# Side-chain substitutions in a minibinder against a Sphingobacterium DUF3347 protein

The binder covers a largely acidic, helical surface of a DUF3347 domain-containing protein from Sphingobacterium, together with part of its N-terminal segment. All structures and binding outcomes described here come from computation rather than measurement.

Target sequence: MKRMIILVLAPLFLMACQSGTTTNKTQSEDSVSSLKDTAEVSDSGNSSPIVTAYLDLGKSLYLQDQDKIIQAANTFAKVLKVQPADNTASQEELKDIQENTTENIQHILDSKDNLIHQREHYEIISQDIYDYIKLVGVQHTLYKFECKLSSKPQIWLSDTREVQNPYLGIEKKVCGTLTETLN

Starting binder sequence: MSEKEKRLKKGAELYYNLPYELLRFLRELEEEFAEEYEEAEDKEELKEEYREEAKEILKDYPDNQEYILAYFMKRLKRELRKRGEGGEEEEEFE

The target's helices present E92, E93, D96, E99, E103, E120, E123, D128 and D131, interspersed with N100, H107, I124 and Q127. The 94-residue binder meets this surface mainly with helices 1, 2 and 4. Every substitution is made in the binder, and each candidate is compared with the current lead, initially the starting design.

## 1. Position 20

Substituting Y to M at position 20, in helix 2, leaves predicted binding essentially unchanged. The tyrosine lies against target E120 and I124, whereas methionine meets E120 and H121 in a shifted pose. A flexible nonpolar chain seems an adequate replacement for the ring, but the current lead stays.

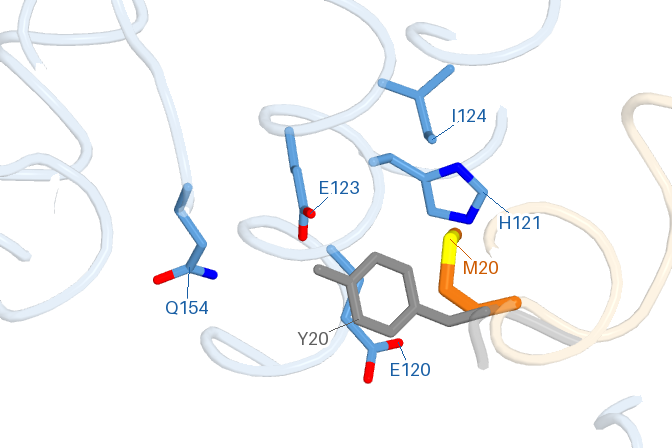
Y to M at position 20 near target E120, H121 and I124, with the old side chain gray, the new one orange and target residues blue. The close-ups each come from a single predicted structure, whose polar contacts are dashed; only those that persist from model to model count as bonds in the text.

## 2. Position 13

With E to K at position 13, in helix 1, the modelled interaction is about as strong as before. Both side chains only graze target E103, which may explain why the seemingly attractive charge reversal brings nothing. It is not retained.

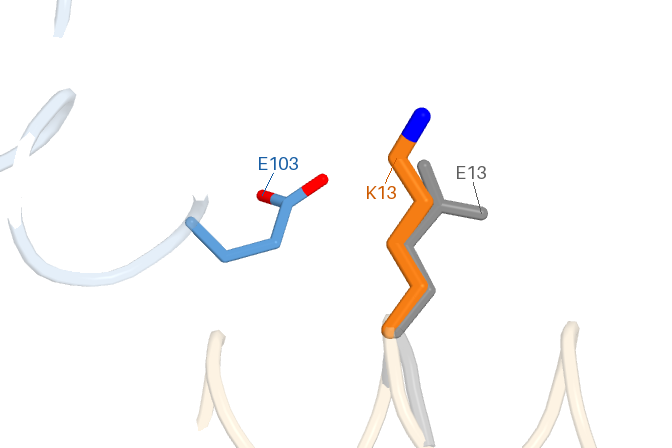
E to K at position 13 near target E103, with the old binder laid onto the new pose.

## 3. Positions 17 and 75

This candidate combines N to D at position 17 (helix 1) with R to E at position 75 (helix 4), and predicted binding is improved. Binder N17 hydrogen-bonds to target E103 and H107, while D17 simply rests against H107. Position 75 exchanges marginal contact with target D128 and D131 for marginal contact with N100. The binder also resettles, bringing its Y16 against target N104.

These contacts do not clearly explain the gain, and neither substitution can be credited alone. Both enter the current lead.

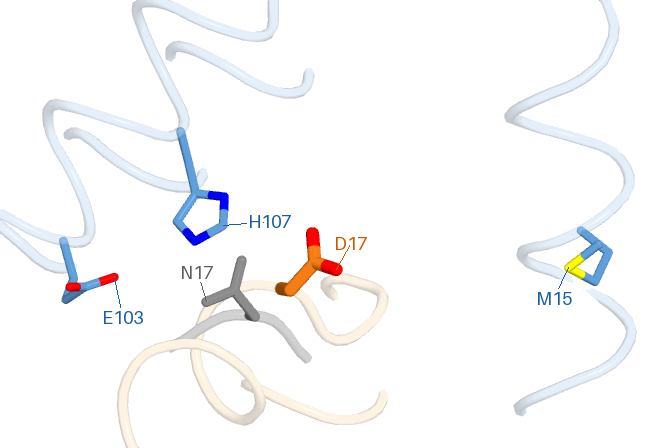
N to D at position 17, with target M15, E103 and H107.

## 4. Positions 23 and 90

Pairing L to W at position 23 (helix 2) with E to Y at position 90 (a loop) is predicted to impair binding. Tryptophan keeps the leucine's contact with target I124 and reaches Q127, while the previously unengaged position 90 now brushes target E92. The binder moves, and its E36 loses a salt bridge to target R3. Added bulk may disturb the fit, though either residue could be responsible, and both are dropped.

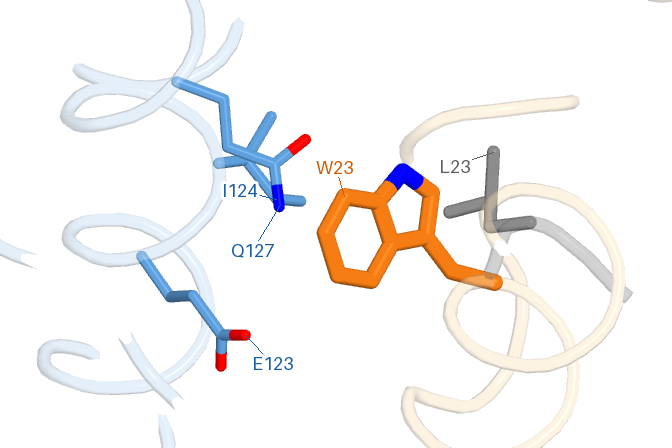
L to W at position 23, with target E123, I124 and Q127.

## 5. Position 78

After R to N at position 78, in helix 4, the candidate comes out far behind in the prediction. The arginine forms salt bridges with target E93, D128 and D131, and without it no reliable binding arrangement emerges. Short, neutral asparagine presumably lacks the reach and charge to link these carboxylates, so R78 stays.

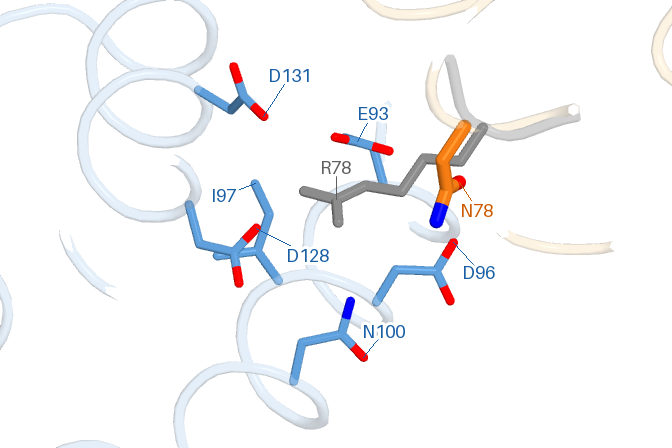
R to N at position 78, with the variant laid onto the earlier pose near target E93, D96, D128 and D131.

## 6. Position 21

The substitution E to R at position 21, in helix 2, is predicted to diminish binding. Neither residue holds a consistent contact with the target, and although the binder repositions, the contacts leave the loss unexplained. The glutamate is kept.

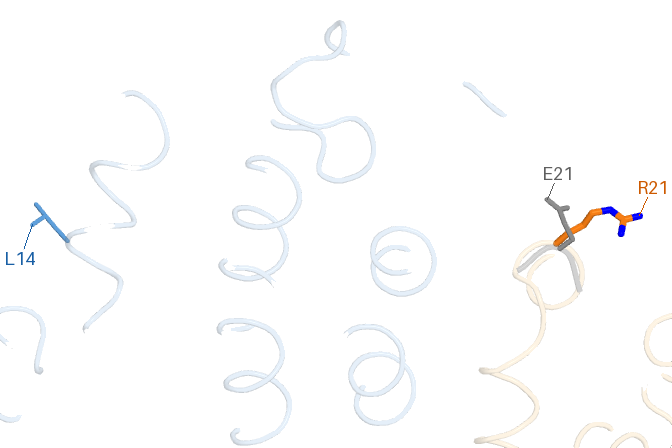
E to R at position 21, with target L14.

## 7. Positions 21 and 27

Predicted binding is reduced by E to Y at position 21 together with R to K at position 27, both in helix 2. Position 21 remains unengaged. Binder R27 lies against target I124 and hydrogen-bonds to Q127, and lysine keeps neither contact despite its equal charge. The broad guanidinium group may matter, but replacing E21 was already unfavorable by itself, so the cause is ambiguous. Neither substitution is adopted.

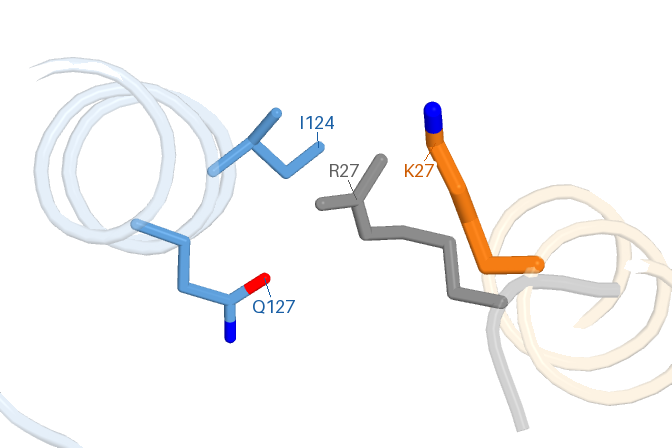
R to K at position 27, with target I124 and Q127.

## 8. Position 16

With Y to H at position 16, in helix 1, the modelled interaction gets much weaker. The tyrosine nestles among target N100, E103, N104 and I124, whereas the histidine candidate cannot be placed with confidence. A smaller, more polar ring probably fails to fill this site where target helices meet. Y16 is retained.

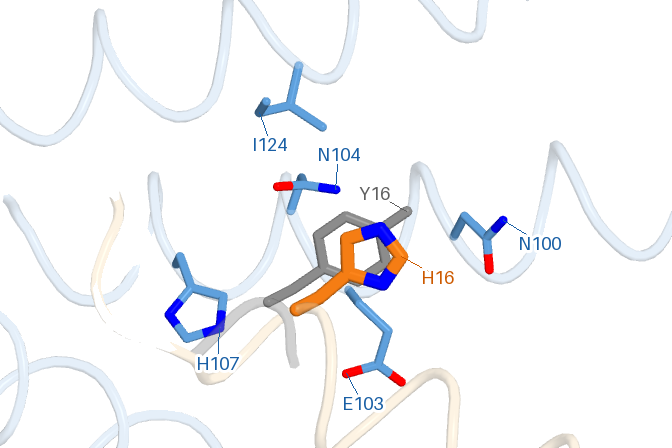
Y to H at position 16, with target N100, E103, N104 and I124.

## 9. Position 12

Introducing A to R at position 12, in helix 1, is predicted to boost binding greatly. Alanine makes no lasting contact, but arginine extends along target E99 and N100 and forms a salt bridge with E99. It appears to engage a carboxylate beyond alanine's reach while leaving the rest of the interface intact. This candidate becomes the current lead.

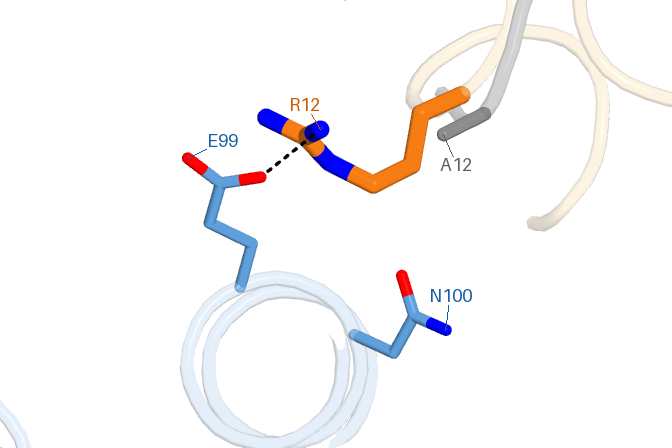
A to R at position 12, with target E99 and N100.

## 10. Positions 46 and 81

The combination of L to F at position 46 (helix 3) and R to H at position 81 (helix 4) comes out behind in the prediction. Position 46 stays clear of the target. Binder R81 forms salt bridges with target E92, E93 and D96, whereas histidine, shorter and mostly neutral, only skims E93. The lost charge pairing is a plausible cause, though a contribution from F46 cannot be excluded. Both are discarded.

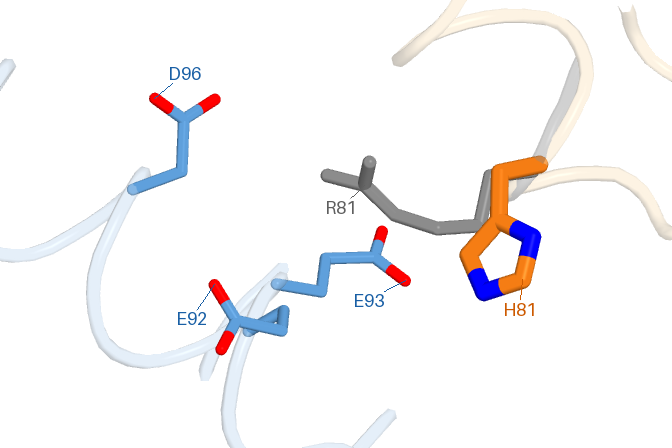
R to H at position 81, with target E92, E93 and D96.

## 11. Position 81

On its own, R to Q at position 81 sharply reduces predicted binding. Glutamine gives up the arginine's salt bridges to target E92, E93 and D96 and finds no stable partner, while binder R78 loosens against E93. Together with the histidine result, this suggests that the acidic cluster needs a long cation rather than mere polarity. R81 remains.

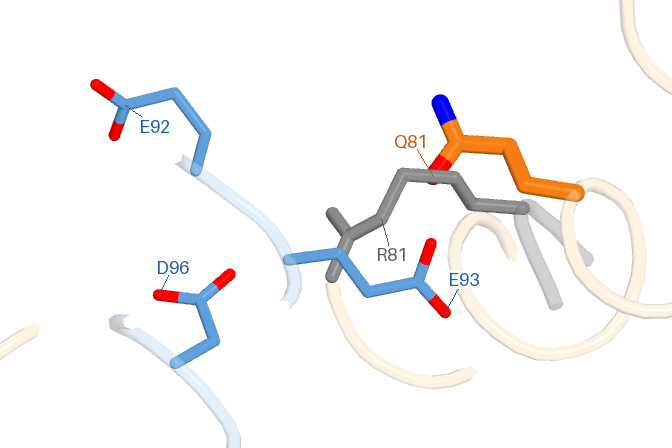
R to Q at position 81, with target E92, E93 and D96.

## 12. Position 17

The modelled interaction gets weaker with D to Y at position 17, in helix 1. Both residues contact target H107, but the neighboring binder Y16 leaves N100 and meets H107 as the complex rearranges. The larger side chain may draw Y16 out of its preferred seat, and aspartate is kept.

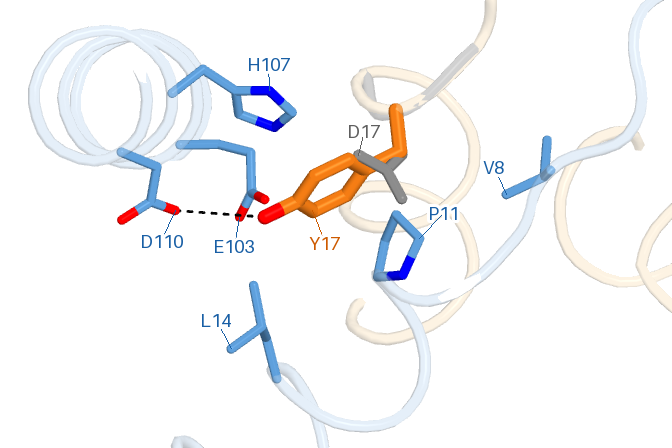
D to Y at position 17 near target E103, H107 and D110, with the old binder laid onto the new pose.

## 13. Position 71

Substituting Y to F at position 71, in helix 4, is predicted to improve binding. Removing the hydroxyl ends a hydrogen bond to target N100, which phenylalanine touches only lightly. In the adjusted pose, however, binder R12 and E75 both hydrogen-bond to N100. The hydroxyl may have been obstructing better partners, illustrating that an existing hydrogen bond is not always worth preserving. F71 joins the current lead.

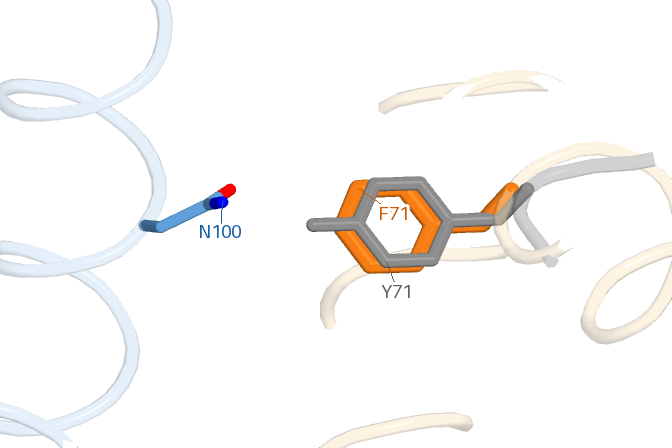
Y to F at position 71, with target N100.

## 14. Positions 53 and 71

When E to V at position 53 (helix 3) accompanies F to E at position 71 (helix 4), predicted binding is severely reduced. In the current lead, E53 has no persistent target contact and F71 sits lightly by target N100. The candidate yields no dependable complex. A carboxylate at 71 could be repelled by the acidic surface, or either substitution could destabilize the binder's helices. The effects cannot be separated, and neither is kept.

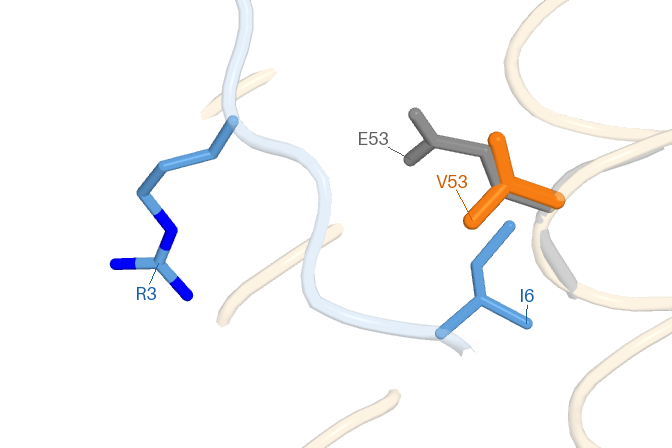
E to V at position 53, with the variant laid onto the earlier pose near target R3 and I6.

## 15. Position 74

The substitution K to E at position 74, in helix 4, is predicted to diminish binding substantially. Lysine forms a salt bridge with target D96, while glutamate disengages, probably through repulsion. In the altered pose, binder Y16 loses target I124 and binder R81 loses its bridge to target E92. New bridges from binder R12 to D96 and R27 to D128 apparently do not compensate, so K74 stays.

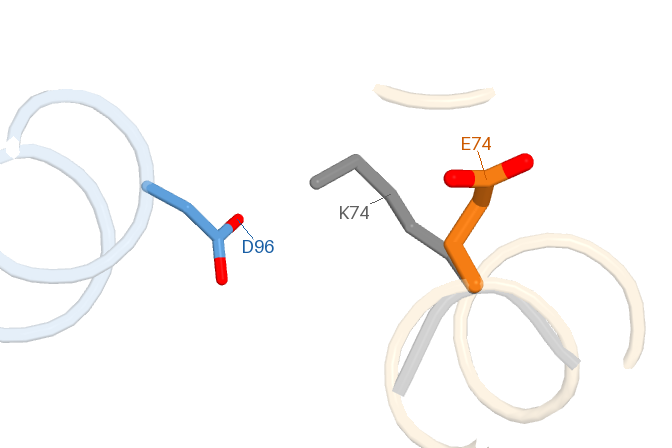
K to E at position 74, with target D96.

## 16. Position 13

In the present background, E to K at position 13 leaves predicted binding about level. The glutamate now sits against the like-charged target E103, yet lysine occupies that spot without forming a salt bridge. Any relief of repulsion may be offset as binder Y20 loses its hydrogen bond to target E123. The current lead stands.

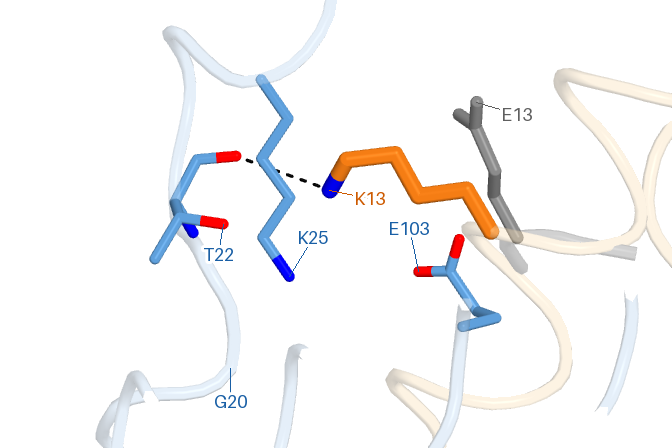
E to K at position 13, with target E103, G20, T22 and K25.

## 17. Position 20

Applied to the current lead, Y to M at position 20 comes out neither ahead nor behind in the prediction. Methionine keeps contact with target E120 and trades the tyrosine's hydrogen bond to E123 for contact with I124, while binder R24 pairs with E123. These exchanges seem to balance, and tyrosine remains.

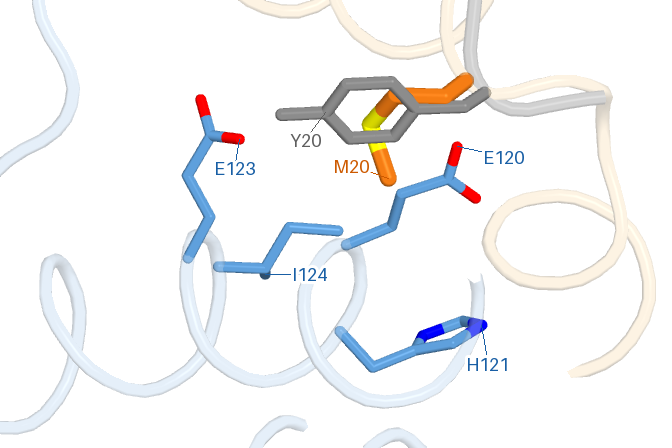
Y to M at position 20, with target E120, E123 and I124.

## 18. Position 92

Predicted binding is effectively unchanged by E to N at position 92, in the binder's C-terminal loop. Neither side chain settles against the target, so this charge probably matters little. The substitution is not carried forward.

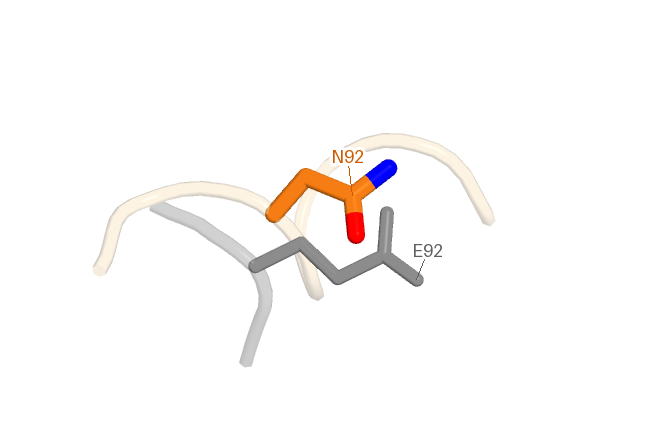
E to N at binder position 92, with no target residue close enough to be drawn.

## The final design

The best design overall is candidate 13, which carries A to R at position 12, N to D at position 17, Y to F at position 71 and R to E at position 75. Its interface is modelled with confidence, and its predicted binding is far stronger than that of the starting design.

Final binder sequence: MSEKEKRLKKGRELYYDLPYELLRFLRELEEEFAEEYEEAEDKEELKEEYREEAKEILKDYPDNQEYILAFFMKELKRELRKRGEGGEEEEEFE

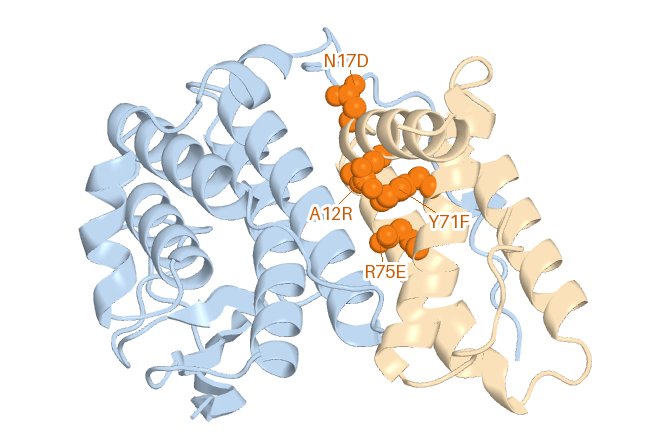
The whole final complex, with the target pale blue, the binder pale orange and side chains that differ from the start as orange spheres.

## What the target wants from a binder

The predictions favor long, positively charged side chains placed within reach of the target's carboxylates. On helix 4, binder K74 pairs with target D96, R78 with E93, D128 and D131, and R81 with E92, E93 and D96. On helix 1, binder R12 engages target E99 and N100. Beside these charges, the models prefer tyrosine at binder position 16, seated among target N100, E103, N104 and I124, along with a small residue such as aspartate at 17 and phenylalanine at 71. Binder R27 and E75 hydrogen-bond to target Q127 and N100 respectively, although their individual contributions are unresolved.

Binder positions 13, 20 and 92 tolerate the alternatives tried. The predictions argue against neutralizing R78 or R81, reversing the charge at 74, shrinking Y16 to histidine, enlarging D17 to tyrosine or replacing E21. Positive charge is not favored indiscriminately: it brings no predicted gain at 13 and a loss at 21, and appears useful where it can form a salt bridge with the target.